Designing a nanobody against a phage XkdN-like protein

This site on the phage XkdN-like protein posed a mixed chemical problem. Its helices, strands and loops placed leucines, isoleucines and valines beside acidic and basic side chains, and a binder that covers such a surface displaces water from both kinds of group. All structures here were computed, and every judgment of binding came from a prediction about the interface rather than a measurement.

Target sequence: MLITGDMLLENSKKINSDKREKIKIYIKELDGDLECELLNKEDYLDLILSKEKDKDLEVIYNSCSIFRDDRLIEKLGCKSNPVSVVSKVLKDPTIYRLADLILVASGYGEKDLVSIVEETKN

Starting nanobody sequence: EVQLVESGGGLVQPGRSLTLSCAASGFTLSDFTNGWYRQAPGKQRELVAAIGDDAILYADSVKGRFTISRDNAKNSIYLQMNSLRPEDTALYYCAAISFRLNLYYWGQGTQVTVSS

Folding the sequences together gives this model.
């Protein structure tokens, strides 16, 4: 089915919402659910263009507001580098998989979002 | 050779249960974040559930009905699907993903059809 203008208008309303969708990810290390916001396009572009060395930490810190708590950051001595608070409270394997899950849930873990329609080639 | 092979799909009545299996060869599943996706006719593929070492995620539409698990000794992941509904009808795919390694592996899919 060829894409129509009405399909474009409906999709525009969906993707231009100011409200970020939230998800809950169960963390066995803490035996609890972590609430995270899905990355929008701006967040993802900032992540890709960032010169930050620990992008896994950056994904988690920016997506999960519980880590952006000034009291937590101060208590753990992370005021000079707040993103590092994530590494103070989660083990590395958990960090790597959590970053994956946030990206996957946001749709950035899929590589086949577009494809060539094979029937148009002879 | 890297391969993911899904199995366990089929035709079932609403309210019944199915267990999907995904076996990996050529790589170790526990080095990746693993997931189940599904695609219904005319719809975009959607994440159903994903599991890392200590982290699990479910789509809202399946939470409480579906359970993802991993057996590292068998290099396999599973999806227990309870209280199946017609809207769960889809082609279900297994995936292994690592953002850090920029590696993404996908299976061919197994069909689940929920109908009277």
């Amino acid at each position: 089915m060829l894409i129509t203008g009405d399909m474009l208008l409906e999709n525009s309303k969906k993707i231009n919402s100011d409200k970020r969708e939230k998800i809950k990810i169960y963390i066995k290390e803490l035996d609890g659910d972590l609430e995270c916001e899905l990355l929008n396009k701006e967040d993802y572009l900032d992540l890709i263009l960032s010169k930050e060395k620990d992008k896994d930490l950056e994904v988690i810190y920016n997506s999960c507001s519980i880590f952006r708590d000034d009291r937590l950051i101060e208590k753990l001595g992370c005021k000079s580098n707040p993103v590092s608070v994530v590494s103070k409270v989660l083990k590395d394997p958990t960090i790597y998989r959590l970053a994956d899950l946030i990206l996957v849930a946001s749709g950035y873990g899929e590589k086949d979002l577009v494809s060539i329609v094979e029937e148009t080639k002879n | 050779e890297v391969q993911l092979v899904e199995s366990g799909g089929g035709l079932v009545q609403p309210g019944r249960s199915l267990t999907l299996s995904c076996a990996a060869s050529g790589f170790t599943l526990s080095d990746f974040t693993n997931g189940w996706y599904r695609q219904a006719p005319g719809k975009q593929r959607e994440l159903v559930a994903a599991i890392g070492d200590d982290a699990i995620l479910y789509a809202d539409s399946v939470k409480g009905r579906f359970t993802i698990s991993r057996d590292n000794a068998k290099n396999s992941i599973y999806l227990q699907m309870n209280s199946l509904r017609p809207e769960d009808t889809a082609l279900y795919y297994c995936a292994a993903i690592s953002f850090r390694l920029n590696l993404y592996y996908w299976g061919q899919g197994t069909q689940v059809t929920v109908s009277s």

Residues were numbered sequentially along each chain, without an antibody scheme. Each variant was made from the parent sequence, meaning the best design so far, and compared with it.

The first variant had aspartate in place of Phe32 in the binding loop CDR1 and leucine in place of Ala50 in CDR2. Phe32's backbone had hydrogen-bonded to target Arg97, while Ala50 had grazed target Leu101. Predicted affinity decreased. No reliable pose emerged, and neither mutation could be blamed individually.

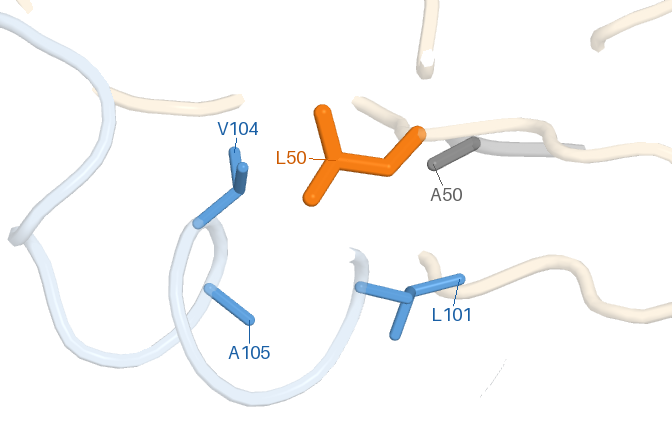
Leucine in place of Ala50 near target Leu101, Val104 and Ala105, with the old side chain gray, the new one orange and target residues blue. Here and below, any dashes link polar atoms that lie close in one sampled model; only those that persist from model to model count as bonds in the text.

Tyrosine in place of Leu57 altered a CDR2 residue that had rested against target strand residues Ile23 and Ile25. The ranking hardly moved, and the parent stayed. Tyrosine kept only the Ile23 contact, while a hydrogen bond gained elsewhere may have offset a lost salt bridge.

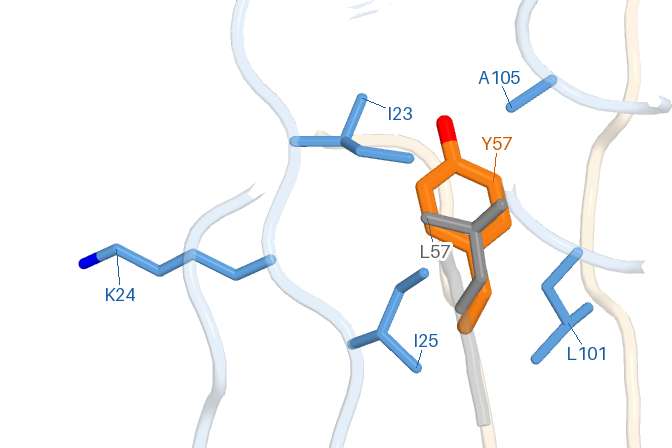
Tyrosine in place of Leu57 near target Ile23, Ile25 and Leu101.

Next came tyrosine in place of Thr33, a CDR1 residue that had hydrogen-bonded to target Asp100 and packed against it and Leu101. This was a poorer predicted binder. Its placement was uncertain, perhaps because the ring needed more room than threonine had occupied.

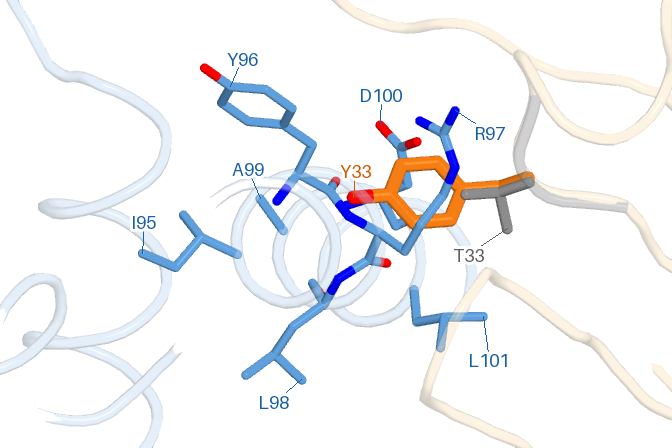
Tyrosine in place of Thr33, overlaid on the parent's pose near target Arg97, Asp100 and Leu101.

Aspartate in place of Tyr104 removed a CDR3 ring that had lain against target Gly109 and Lys111. The variant ranked lower. Lost packing may have contributed, but there was no dependable pose to inspect.

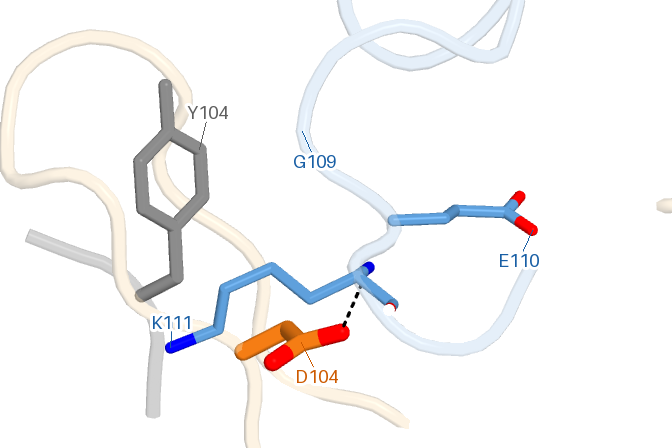
Aspartate in place of Tyr104 near target Gly109, Glu110 and Lys111.

Asparagine in place of Asp31 neutralized a CDR1 residue whose backbone had hydrogen-bonded to target Arg97. Predicted affinity was essentially unchanged, and the starting sequence remained the parent. The bond survived, presumably because it did not require the side chain's charge.

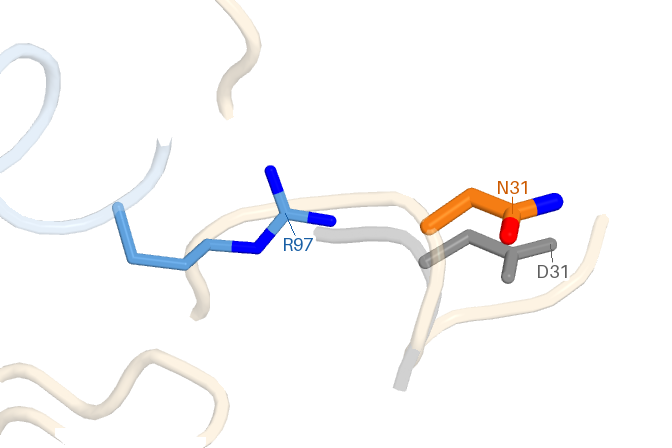
Asparagine in place of Asp31 near target Arg97.

Valine in place of Ala55 enlarged a CDR2 residue that had only brushed target Ile25, Tyr26, Ile27 and Leu101. The modelled interface improved, and this became the parent sequence. Valine nestled among target Ile25, Ile27, Arg97, Leu98 and Leu101, probably filling a largely hydrophobic hollow between strand and helix.

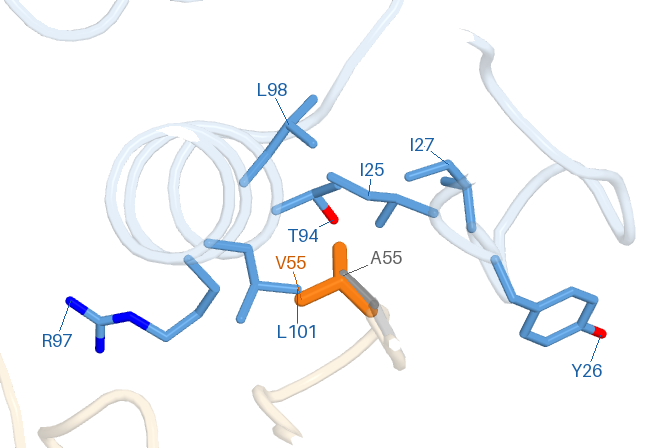
Valine in place of Ala55 near target Ile25, Ile27, Leu98 and Leu101.

Tyrosine in place of Leu57 was tried on this parent, where leucine still touched target Ile23 and Ile25. The variant ranked higher and was carried forward. Tyrosine held both contacts and reached target Leu101, while binder Gln44 gained a hydrogen bond to target Lys14. Only Val55 distinguished this from the earlier attempt, so valine may have seated the loop where the ring could be useful.

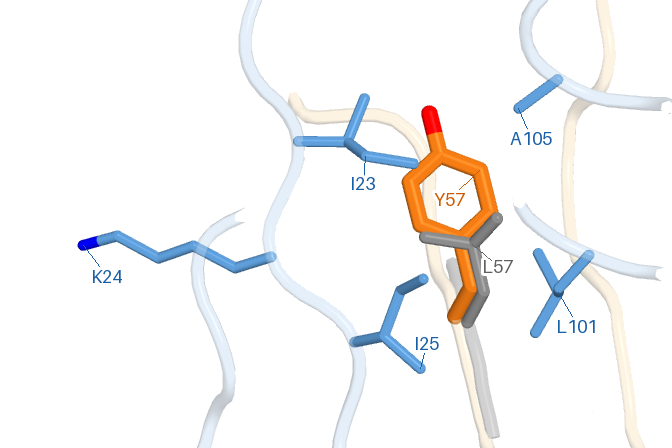
Tyrosine in place of Leu57 beside target Ile23, Ile25 and Leu101.

Methionine in place of Tyr57 came with tyrosine in place of Ile97 in CDR3. Tyr57 had covered target Ile23, Ile25 and Leu101, and Ile97 had touched target Val104. The pair was predicted to weaken binding. Yet those contacts persisted and the new tyrosine also reached target Asp100, leaving the decline unexplained.

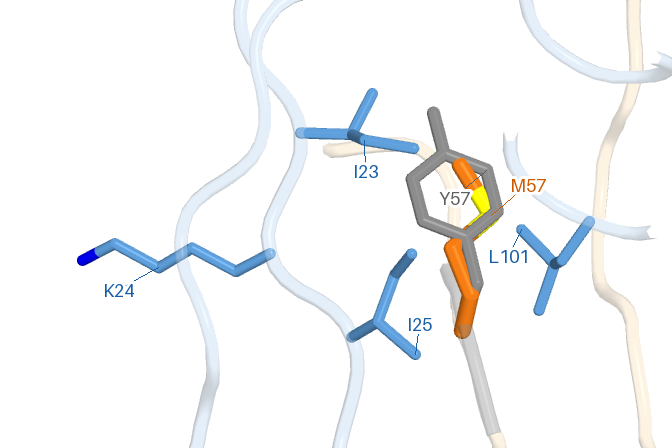
Methionine in place of Tyr57 near target Ile23, Ile25 and Leu101.

Another variant combined asparagine in place of Gly52 in CDR2 with aspartate in place of Tyr104. The glycine had skimmed target Arg97, and the tyrosine had met target Gly109. It ranked about level and was not kept. Asn52 packed against target Arg97, while Asp104 hydrogen-bonded to the backbone of target Lys111 but approached target Asp112. Repulsion between the acids may have offset the gains.

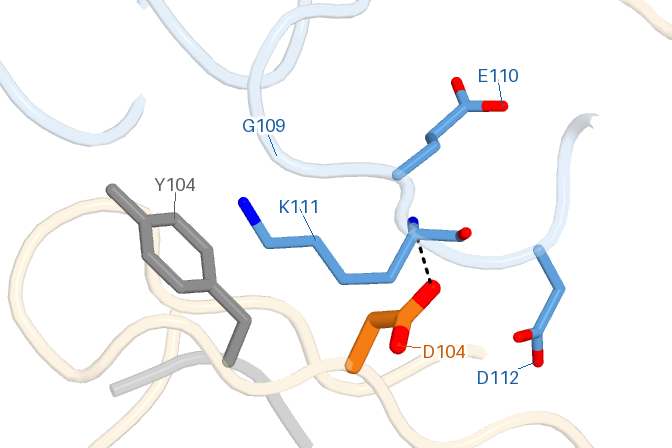
Aspartate in place of Tyr104 near target Glu110, Lys111 and Asp112.

Phenylalanine in place of Tyr57 took the hydroxyl off the ring contacting target Ile23, Ile25 and Leu101. Predicted affinity held roughly steady, and tyrosine stayed. Phenylalanine still met Ile23 and Leu101, suggesting that the ring mattered more than its hydroxyl.

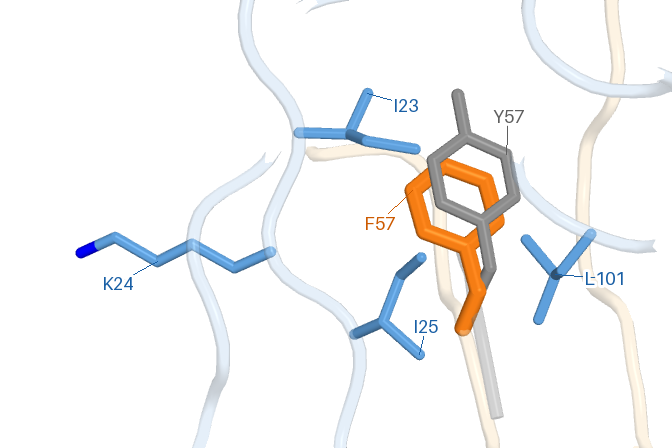
Phenylalanine in place of Tyr57 near target Ile23, Ile25 and Leu101.

Tyrosine in place of Thr33 was then tested where the threonine hydrogen-bonded to both Arg97 and Asp100 of the target. The modelled interface deteriorated sharply. Again no trustworthy pose appeared, consistent with crowding against the helix.

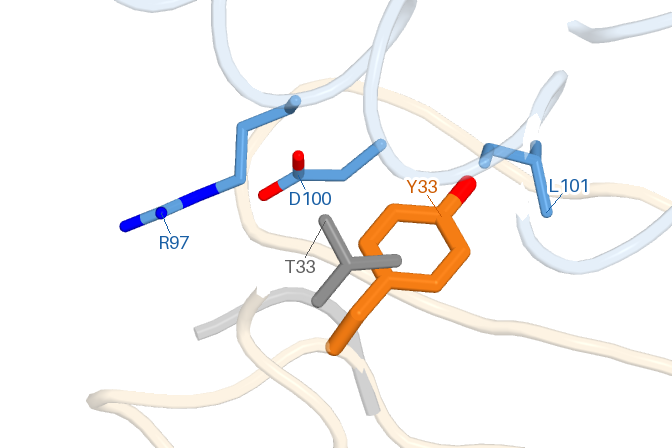
Tyrosine in place of Thr33 near target Arg97, Asp100 and Leu101.

Arginine in place of Ala50 accompanied isoleucine in place of Phe99 in CDR3. Ala50 had packed against target Leu101, while Phe99 had touched target Leu47, Lys55 and Leu103 and bonded through its backbone to target Asp100. Predicted affinity decreased greatly. The binder could not be placed reliably. A long, charged side chain beside Leu101 was a plausible cause, though neither mutation was tested alone.

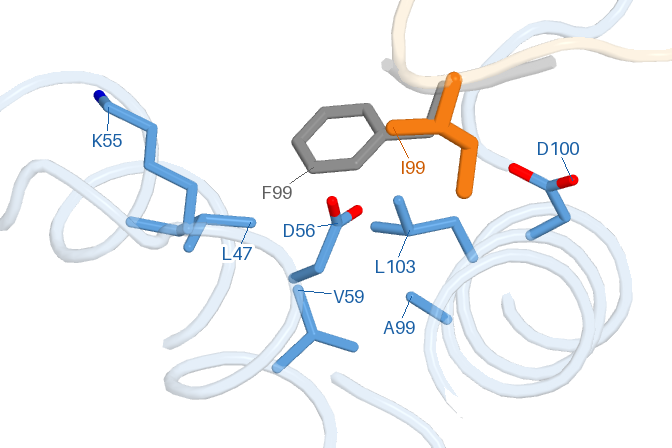
Isoleucine in place of Phe99, overlaid on the parent's pose near target Leu47, Lys55, Asp100 and Leu103.

Glutamine in place of Thr33 was paired with histidine in place of Arg100 in CDR3. Thr33 had bonded to target Arg97 and Asp100, while Arg100 had formed a salt bridge with target Asp56 and leaned on target Tyr96. The variant ranked lower. Glutamine packed without threonine's hydrogen bonds, and histidine exchanged the salt bridge for hydrogen bonds, so either could have been responsible.

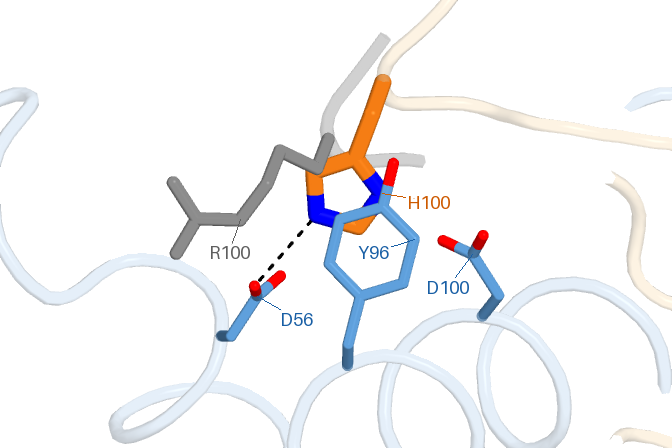
Histidine in place of Arg100 near target Asp56, Tyr96 and Asp100.

Asparagine in place of Thr33 changed only that partner of target Arg97 and Asp100. The result was a poorer predicted binder. Asparagine retained just the bond to Arg97's backbone, suggesting that a flat amide fitted less well than compact, branched threonine.

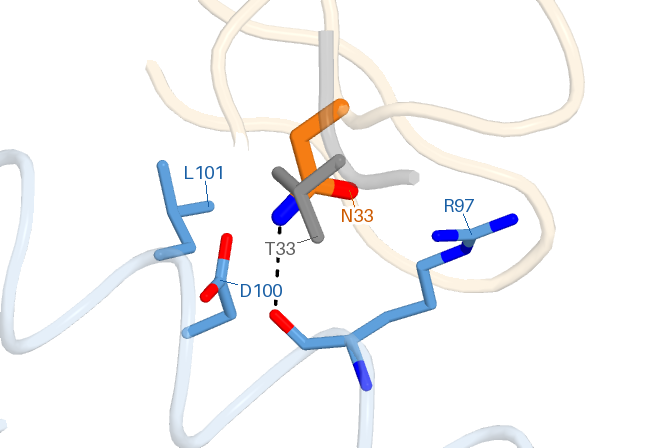
Asparagine in place of Thr33 near target Arg97, Asp100 and Leu101.

Serine in place of Thr33 and asparagine in place of Phe99 altered residues that had both hydrogen-bonded to target Asp100. Together they were predicted to weaken binding severely. Both replacements still bonded to Asp100, but serine lost the bonds to target Arg97, and asparagine no longer reached target Leu47 or Lys55. Extra polarity may have compensated poorly for lost packing.

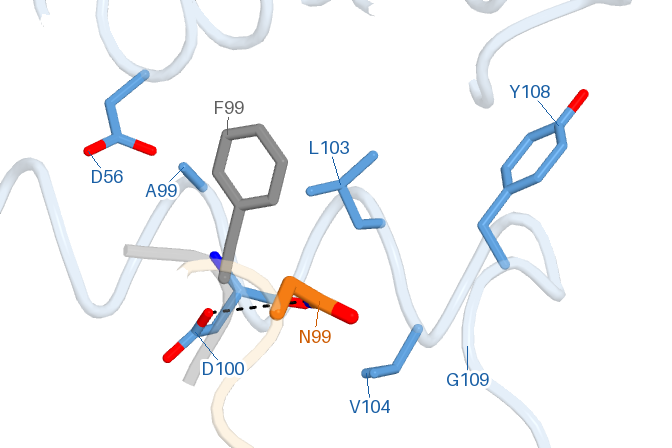
Asparagine in place of Phe99 near target Asp100, Leu103 and Val104.

Glutamate in place of Phe32 put a charge where the ring had made only glancing contact with target Arg97. The modelled interface deteriorated. Glutamate was similarly peripheral, but neighboring Thr33 lost its bonds to target Arg97 and its packing against target Asp100. The ring may have helped shape CDR1.

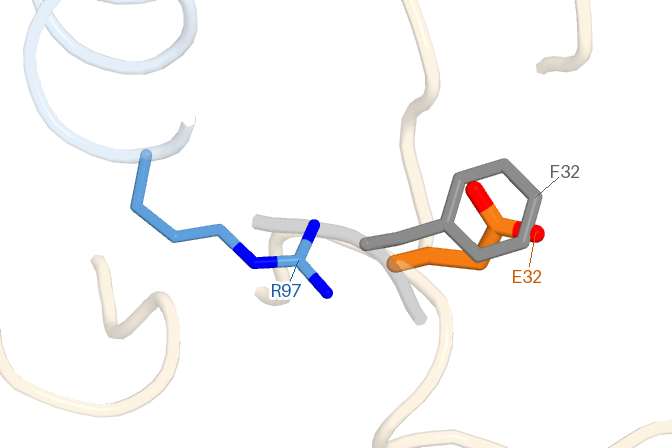
Glutamate in place of Phe32 near target Arg97.

Proline in place of Phe99 came with serine in place of Tyr104. Phe99 had contacted target Leu47, Lys55, Asp100 and Leu103, and Tyr104 had touched target Gly109. Predicted affinity increased greatly, and both mutations were kept. Proline lay against target Leu103, Val104, Tyr108 and Gly109, and serine hydrogen-bonded to the backbone of target Lys111. Proline may have stiffened CDR3 in a suitable shape, while serine made the bond seen with aspartate without its charge, but their contributions could not be separated.

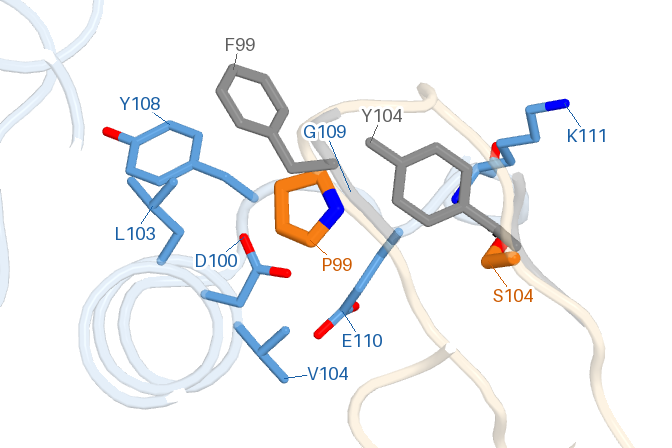
Proline in place of Phe99 and serine in place of Tyr104, with the parent overlaid on the variant's pose near target Leu103, Val104, Tyr108 and Lys111.

That variant was the best overall. Carrying Val55, Tyr57, Pro99 and Ser104, it ranked far higher than the start and had a confidently predicted interface.

Final sequence: EVQLVESGGGLVQPGRSLTLSCAASGFTLSDFTNGWYRQAPGKQRELVAAIGDDVIYYADSVKGRFTISRDNAKNSIYLQMNSLRPEDTALYYCAAISPRLNLSYWGQGTQVTVSS

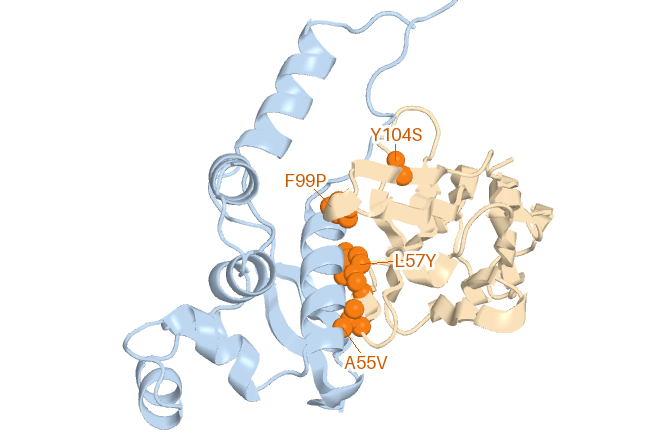
The whole final complex, with the target pale blue, the binder pale orange and side chains that differ from the start as orange spheres.

Against this target, the predictions favored hydrophobic packing between strand and helix, supplied by valine at binder position 55 and, once that was present, an aromatic ring at 57. In CDR3 they favored Pro99 together with small, neutral Ser104. Polar contacts framed this core: binder Asp54 and Ile56 paired backbones with target Lys28 and Tyr26, and salt bridges joined binder Arg100 to target Asp56 and Asp100, binder Asp53 to target Arg97, and binder Arg45 to target Glu110.

The predictions also favored keeping binder Phe32, Ala50 and Thr33, the last probably for its shape, since it finished packed against target Leu101 and Val104 without its earlier hydrogen bonds. They disfavored tyrosine or an amide at 33, an acid at 32 and aspartate alone at 104. On the weaker evidence of paired mutations, they also argued against larger side chains at 50 and 97.